Student: The target is small ribosomal subunit protein uS10 from Cytophaga hutchinsonii.

Target sequence: MNQKIRIKLKSYDHNLVDKSSERIVRAVKATGAVVSGPIPLPTEKEIFTVLRSPHVNKKSRDQYQLCTYKRLVDIYSTSSKTVDALMKLELPSGVDVEIKV

Starting minibinder: PEELVDELERAVERAESPAEALRIIRRYAEEFKKFPSDSLSFQRALARMFRLKVRYQKRLQEEEANQ

Computed backbone of the complex, before any changes:
């Protein structure tokens, strides 16, 4: 019957996701809560192919890669101090956060 | 405690701005801390409240960028 709050962080910028995950862990640990993570999840990659005109060489093409970096943080044993810490947190706009119970 | 978050969700829907929504969330968080913290209800409610805080904080950041 161990319950946890699972927080997934995603960003196209690995520095943002790493700094944000570290900030969450640090703030929550300071309240006495037990924290697991940040755990890196597999990076999601999308490949874009763009053909440029004119086509002198049909085998030549441009490819662009977009990486989504993901980190997982689990929080156990929350307290009223944990509420304060989470409500005071400010996260950068470049980080997407998903929260599951 | 989840009932408190249900009321909070309705209250923030009526907020005029993301800044007001965040002030409402902070107010409810003070009341939320009065509940026992070792219950399943507390952990679920905290997760829901944090989700709301993140949502409206992001909206506030978007508003400030559109100056």
């Amino acid at each position: 019957m161990n319950q946890k709050i699972r927080i997934k962080l995603k960003s196209y910028d690995h520095n943002l996701v790493d700094k944000s995950s570290e900030r969450i862990v640090r703030a929550v640990k300071a309240t006495g809560a037990v924290v697991s993570g940040p755990i890196p999840l597999p990076t999601e990659k999308e490949i874009f192919t763009v053909l440029r005109s004119p086509h002198v060489n049909k085998k030549s093409r441009d490819q662009y890669q977009l990486c989504t970096y993901k980190r997982l943080v689990d929080i156990y044993s929350t307290s009223s101090k944990t509420v304060d810490a989470l409500m005071k947190l400010e996260l950068p706009s470049g980080v997407d956060v998903e929260i599951k119970v | 405690p989840e009932e408190l978050v249900d009321e909070l969700e309705r209250a923030v829907e009526r907020a005029e701005s993301p800044a007001e929504a965040l002030r409402i969330i902070r107010r409810y968080a003070e009341e939320f801390k009065k509940f026992p913290s070792d219950s399943l209800s507390f952990q679920r409610a905290l997760a829901r409240m944090f989700r709301l805080k993140v949502r409206y904080q992001k909206r506030l950041q978007e508003e400030e960028a559109n100056q």

Every structure and every effect on binding here is a computational prediction, not a measurement.

Binder Phe42, in the third helix, rests against target Ser79 and Val83. Up, down or flat: how does p.Phe42Ser affect predicted binding?

Tutor: Down. Ser42 makes no lasting contact, and nearby binder Leu46 loses target Ile5, Thr78 and Leu86. The ring probably both covers the target surface and supports its neighbour, which a small polar side chain cannot do. The starting design remains the parent.

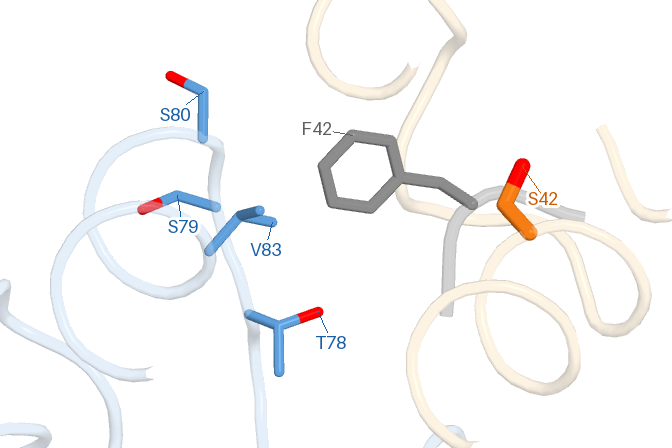
The p.Phe42Ser site, with the old side chain gray, the new one orange, and target Thr78, Ser79, Ser80 and Val83 blue. Dashes in these pictures mark polar contacts in a single prediction; the text follows the consensus of the predictions, so the two can differ.

Student: Binder Ile25 grazes target Met87, Phe32 touches target Val83, and Lys53 lies against target Met87 while hydrogen-bonding to the Leu89 backbone. Good or bad for predicted binding: p.Ile25Met/p.Phe32Tyr/p.Lys53Leu?

Tutor: Bad, so the parent stays. The new side chains keep much the same packing, but leucine cannot supply the hydrogen bond. That loss may matter, though the changes aren't separated.

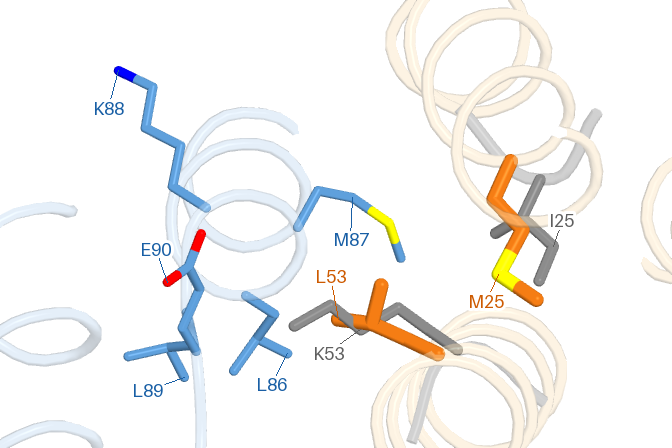
The p.Lys53Leu and p.Ile25Met changes beside target Leu86 through Glu90.

Student: Binder Phe50 sits against target Ile7, Leu86 and Ile99, and Lys58 forms a salt bridge with target Asp96. Does p.Phe50Leu/p.Lys58Arg compromise recognition?

Tutor: No, predicted recognition is essentially unaffected, and neither change is kept. Leu50 trades target Ile7 for Met87, while Arg58 retains the salt bridge and adds a hydrogen bond to the target's Val95 backbone. Both may be tolerated, or a gain may offset a loss.

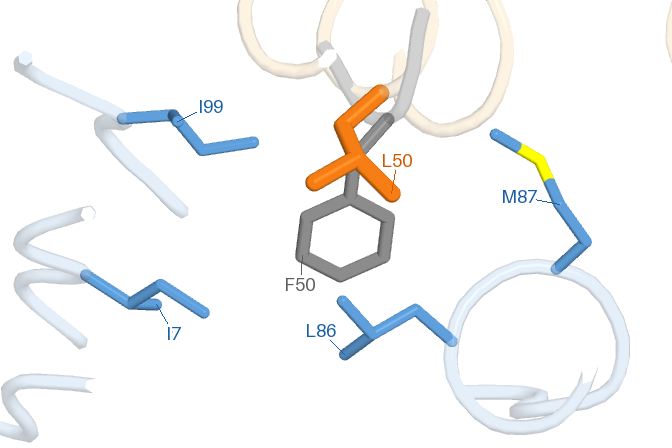
The p.Phe50Leu change among target Ile7, Leu86, Met87 and Ile99.

Student: Ser37, in a binder loop, touches target Ser79. So if I introduce p.Ser37Tyr, does binding go down?

Tutor: Yes, it is predicted to drop. Tyr37 contacts target Ser79 and Ser80 and bonds to the latter's backbone, but binder Phe32 and Lys33 both lose target Val83. Making room for the ring seems to disturb more useful packing, and the parent keeps serine.

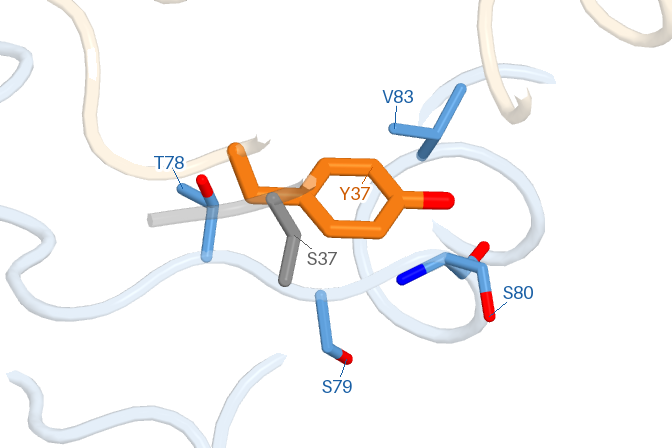
The p.Ser37Tyr change near target Thr78, Ser79, Ser80 and Val83.

Student: Binder Lys33 meets target Ser80 and Val83 and pairs with Asp84. Binder Leu46 nestles among target Ile5, Thr78, Val83 and Leu86, and Lys53 reaches target Met87 and Leu89. How would binding shift with p.Lys33Ser/p.Leu46His/p.Lys53Thr?

Tutor: It is expected to weaken greatly, and the variant is dropped. The binder can no longer be placed reliably, so its contacts can't be read. Polar histidine in a hydrophobic patch is a plausible cause, but so is losing the lysines.

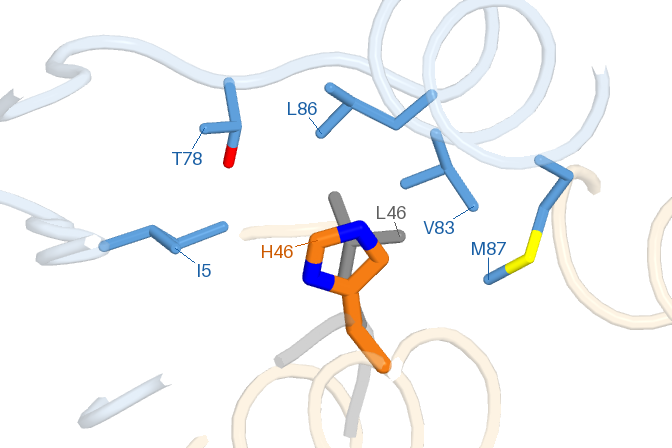
The p.Leu46His site with target Ile5, Thr78, Val83, Leu86 and Met87.

Student: Ala47, in the binder's third helix, touches target Ile5. Does p.Ala47Phe weaken or strengthen binding?

Tutor: It slightly weakens predicted binding, so alanine stays. Phe47 keeps target Ile5 and adds Ile75, Thr78, Leu86 and Ile99, yet binder Leu46 loses target Ile5 and binder Gln43 loses target Gln3. The ring may be competing with its own neighbours for space.

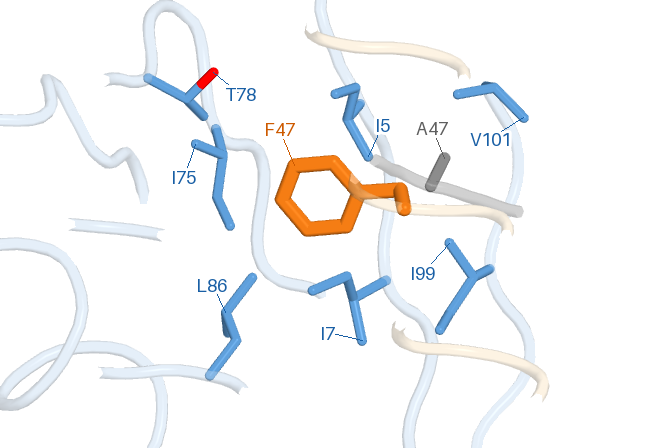
The p.Ala47Phe change among target Ile5, Ile75, Thr78, Leu86 and Ile99.

Student: Binder Phe50 covers target Ile7, Leu86 and Ile99, and Arg51 bonds to the target's Ile99 backbone. Binder Gln61 bonds to the target's Leu91 backbone and touches Ser93. Is predicted binding up, down or flat with p.Phe50Val/p.Arg51Tyr/p.Gln61Phe?

Tutor: Down, leaving the parent in place. Val50 no longer reaches target Ile7, Tyr51 only skims target Val97 and Ile99, and Phe61 leans on target Glu90. Losing those backbone bonds and some hydrophobic bulk could each contribute.

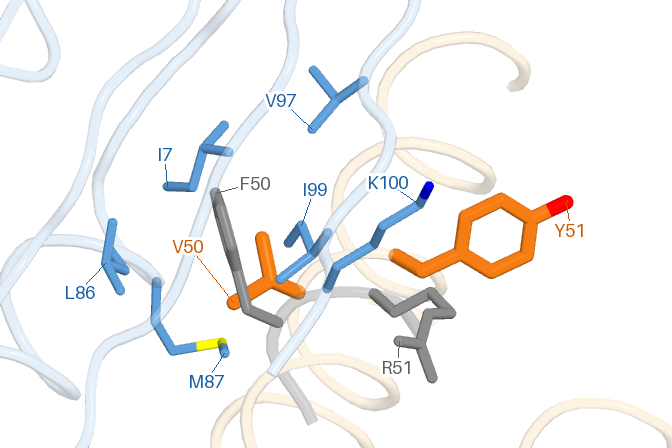
The p.Phe50Val and p.Arg51Tyr changes facing target Ile7, Leu86, Val97 and Ile99.

Student: Binder Gln43 touches target Gln3, and Gln57 bonds to the target's Leu89 backbone. Is p.Gln43Lys/p.Gln57Met good or bad for binding?

Tutor: Neither, as modelled, and it isn't carried forward. Lys43 shifts to target Ile5 and bonds to the Tyr76 backbone, while Met57 gives up its hydrogen bond and lies along target Glu90 and Leu91. The exchanges may roughly cancel.

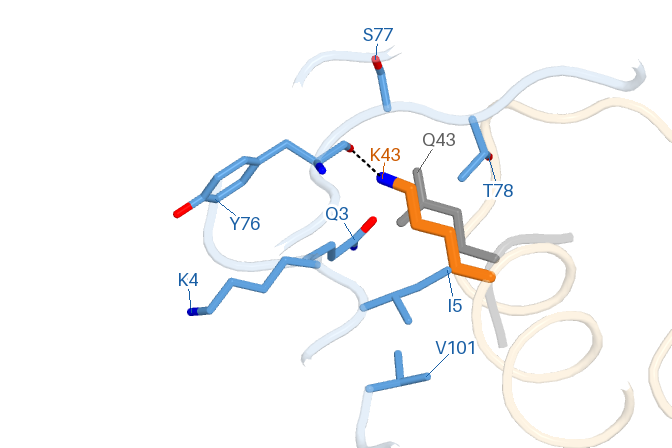
The p.Gln43Lys change near target Gln3, Ile5 and Tyr76.

Student: Binder Phe32 contacts target Val83, Gln43 contacts target Gln3, and Lys58 pairs with target Asp96. Does p.Phe32Leu/p.Gln43Ile/p.Lys58Arg compromise recognition?

Tutor: No, predicted recognition improves, and this becomes the parent. Leu32 only brushes target Val83, Ile43 touches target Ile5 as well as Gln3, and Arg58 again adds the bond to target Val95. Since Arg58 also appears in a neutral variant, hydrophobic packing by Ile43 is an appealing explanation, but it isn't isolated.

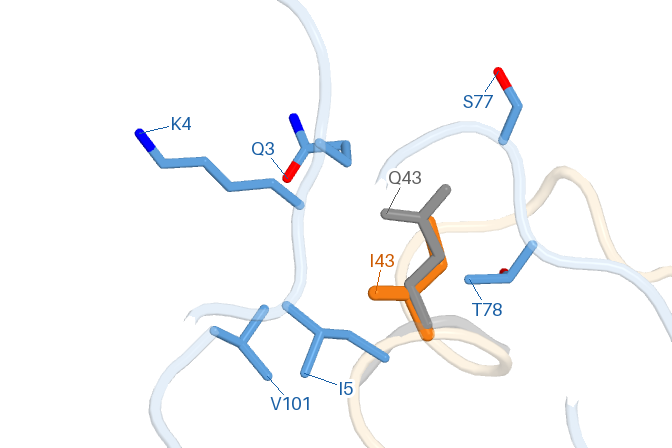
The p.Gln43Ile change beside target Gln3, Ile5 and Val101.

Student: Glu20 and Glu31, in the binder's second helix, have no stable target partner, while Arg51 touches target Ile99 and bonds to its backbone. How would binding shift with p.Glu20Arg/p.Glu31Arg/p.Arg51Lys?

Tutor: It would likely weaken, though this prediction is uncertain, and the parent stands. Neither new arginine engages the target, and Lys51 still touches target Ile99 but without the bond. That loss or the sizeable swing toward positive charge might be responsible.

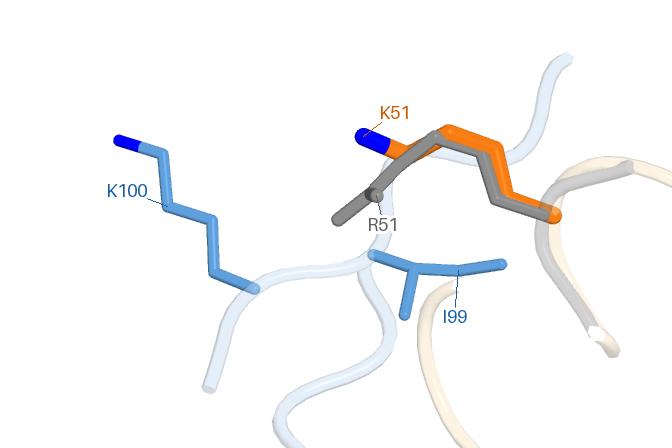
The p.Arg51Lys change next to target Ile99 and Lys100.

Student: Binder Gln61 bonds to the target's Leu91 backbone and rests on Ser93. If I introduce p.Gln61His, does binding go down?

Tutor: No, it holds steady in the prediction, and glutamine stays. His61 makes only glancing contact with target Glu90, Leu91 and Ser93, while binder Gln57 gains a bond to target Glu90. The bond from position 61 looks dispensable, or at least replaceable.

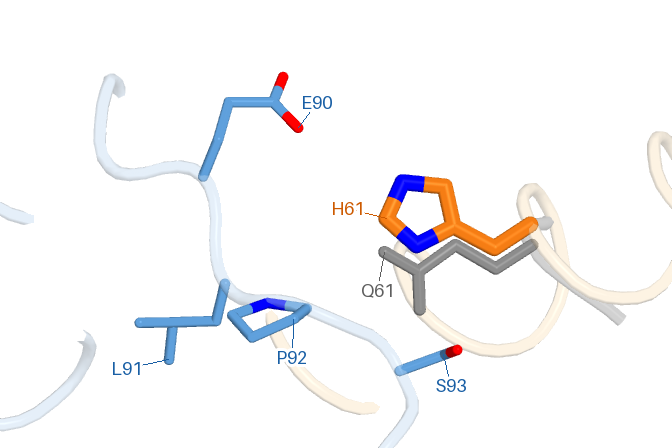
The p.Gln61His change alongside target Glu90 through Ser93.

Student: Arg14, in the binder's first helix, has no sustained contact with the target. Does p.Arg14Gly weaken or strengthen binding?

Tutor: It weakens computed binding and is discarded. Gly14 has no target partner either, yet binder Gln57 and Arg58 lose their bonds to the backbones of target Leu89 and Val95. Direct contacts at this site explain nothing. Glycine tends to destabilize helices, so it may loosen the fold behind the interface.

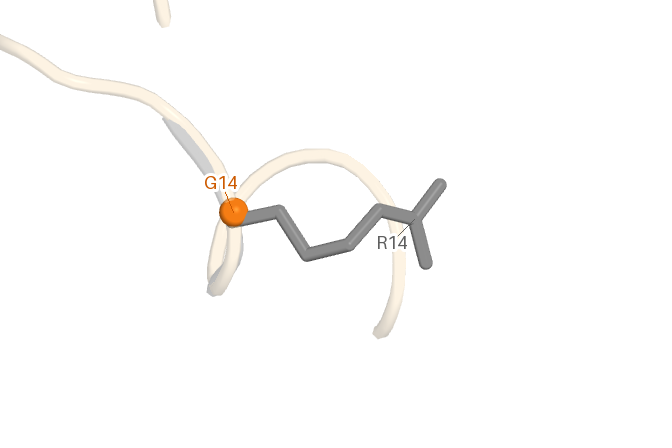
The p.Arg14Gly change, with no target residue near enough to draw.

Student: Binder Arg51 bonds to target Ile99, while Glu64, near the binder's end, has no regular target contact. Up, down or flat for p.Arg51Lys/p.Glu64Leu?

Tutor: Predicted binding is flat, so the parent is unchanged. Lys51 touches target Ile99 without the hydrogen bond, and Leu64 finds nothing on the target to settle against. This suggests that losing that bond isn't enough to explain the earlier probable decline with Lys51.

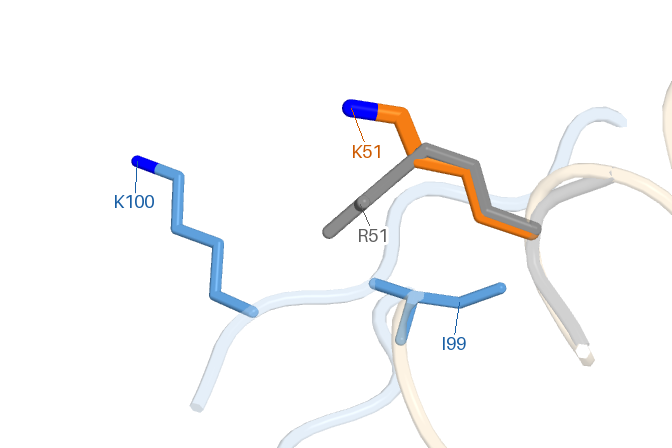
Target Ile99 and Lys100 beside the p.Arg51Lys change.

Student: A turn along from Arg51 and its bond to target Ile99, binder Val54 touches target Val97. Good or bad for predicted binding: p.Arg51Lys/p.Val54Ile?

Tutor: Neither good nor bad, and the pair isn't adopted. Here Lys51 does keep the backbone bond, and Ile54 stays on target Val97. Both changes preserve the local chemistry, which probably explains the similar result.

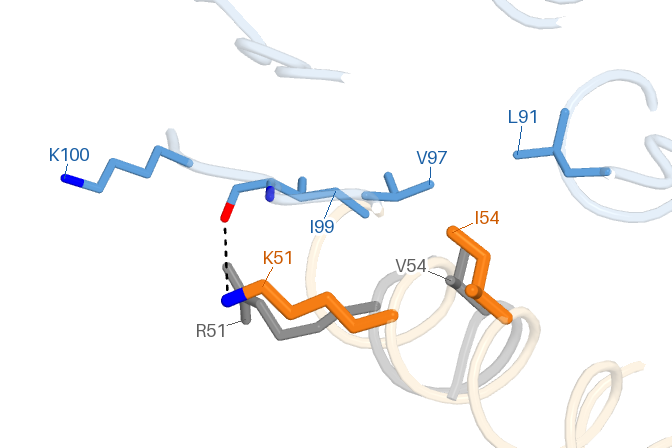
The p.Arg51Lys/p.Val54Ile changes with target Leu91, Val97, Ile99 and Lys100.

Student: Binder Gln57 bonds to the backbones of target Leu89 and Leu91 and touches Glu90, and Arg51 still bonds to target Ile99. Does p.Arg51Leu/p.Gln57Trp compromise recognition?

Tutor: Yes, modelled recognition suffers, so both are left behind. Leu51 contacts target Val97 and Ile99, but its side chain cannot hydrogen-bond. Trp57 keeps target Glu90 and the Leu91 bond but loses the Leu89 bond. Exposed backbone probably suits flexible polar partners better than added hydrophobic bulk.

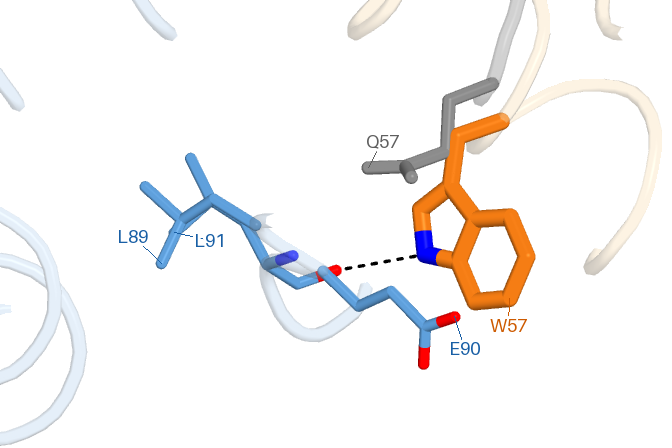
The p.Gln57Trp change against target Leu89, Glu90 and Leu91.

Student: Binder Glu20 lacks a target partner, and Val54 rests on target Val97. How would binding shift if the binder took on p.Glu20Arg/p.Val54Ile?

Tutor: It is predicted to strengthen slightly, making this the parent. Arg20 stays unengaged and Ile54 keeps target Val97. Binder Ile43 gains target Val101, while Arg58 loses its salt bridge to target Asp96. The contacts don't clearly explain the gain, and neither change is tested alone.

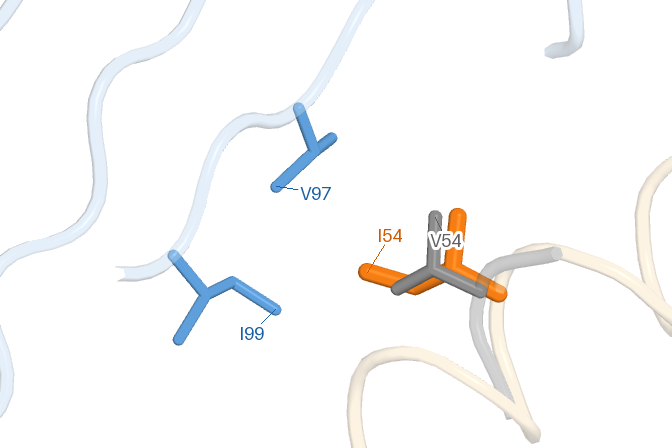
The p.Val54Ile change near target Val97 and Ile99.

Student: Back in the binder's loop, Ser37 touches target Ser79. Does p.Ser37Gly weaken or strengthen binding?

Tutor: It slightly strengthens predicted binding and is kept. The Gly37 backbone hydrogen-bonds to target Thr78, binder Leu32 settles onto target Val83, and binder Phe42 regains target Ser79. Given the decline with tyrosine, a small, flexible residue here probably lets the neighbouring helices seat better.

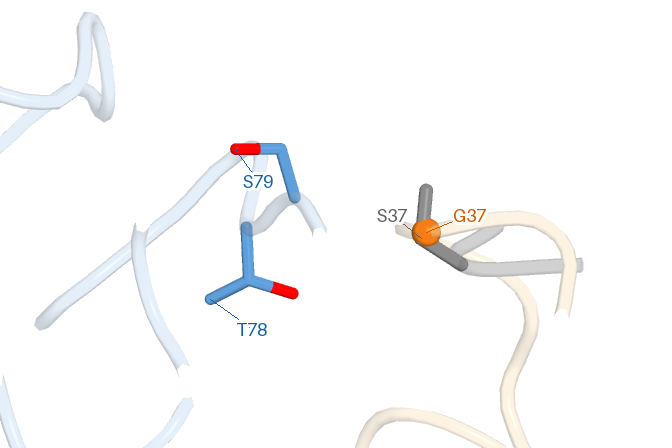
The p.Ser37Gly change beside target Thr78 and Ser79.

Student: Which design comes out best overall?

Tutor: The one carrying p.Glu20Arg/p.Phe32Leu/p.Ser37Gly/p.Gln43Ile/p.Val54Ile/p.Lys58Arg. Its predicted binding is far better than the starting design's, and its interface is modelled with confidence.

Final sequence: PEELVDELERAVERAESPARALRIIRRYAEELKKFPGDSLSFIRALARMFRLKIRYQRRLQEEEANQ

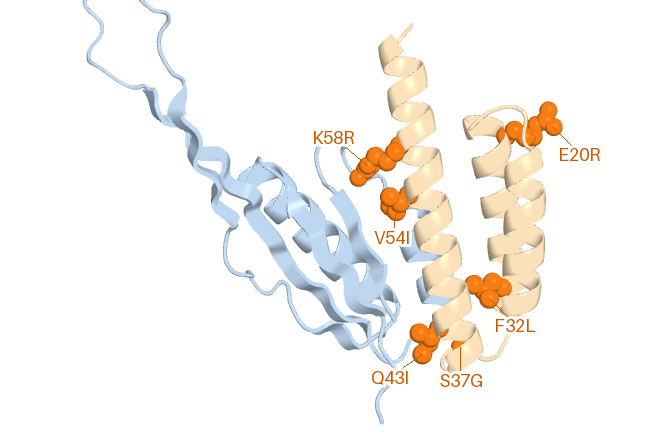
The whole final complex, with the target pale blue, the binder pale orange, and side chains that differ from the start as orange spheres.

Student: So what does this target want from a binder?

Tutor: The predictions favor a hydrophobic face on the binder's third helix. Phe42 covers target Ser79 and Val83, while binder Ile43, Leu46, Met49, Phe50 and Ile54 meet the target's strand residues Ile5, Ile7, Val97 and Ile99 and its helical Val83, Leu86 and Met87. Of those binder positions, only 42 is tested alone.

Around that face, they favor long polar side chains: binder Lys33 pairing with target Asp84, Arg51 or a lysine by target Ile99, and binder Lys53, Gln57 and Arg58 bonding to the backbone of the target loop from Leu89 to Val95. Binder position 61 accepts histidine, and small residues do best at 37 and 47.

They argue against shrinking Phe42 to serine, putting large rings at 37 or 47, and placing glycine at helical position 14, away from the target. Less directly, they warn against a polar residue at 46 and against trading backbone-bonding side chains for hydrophobic ones.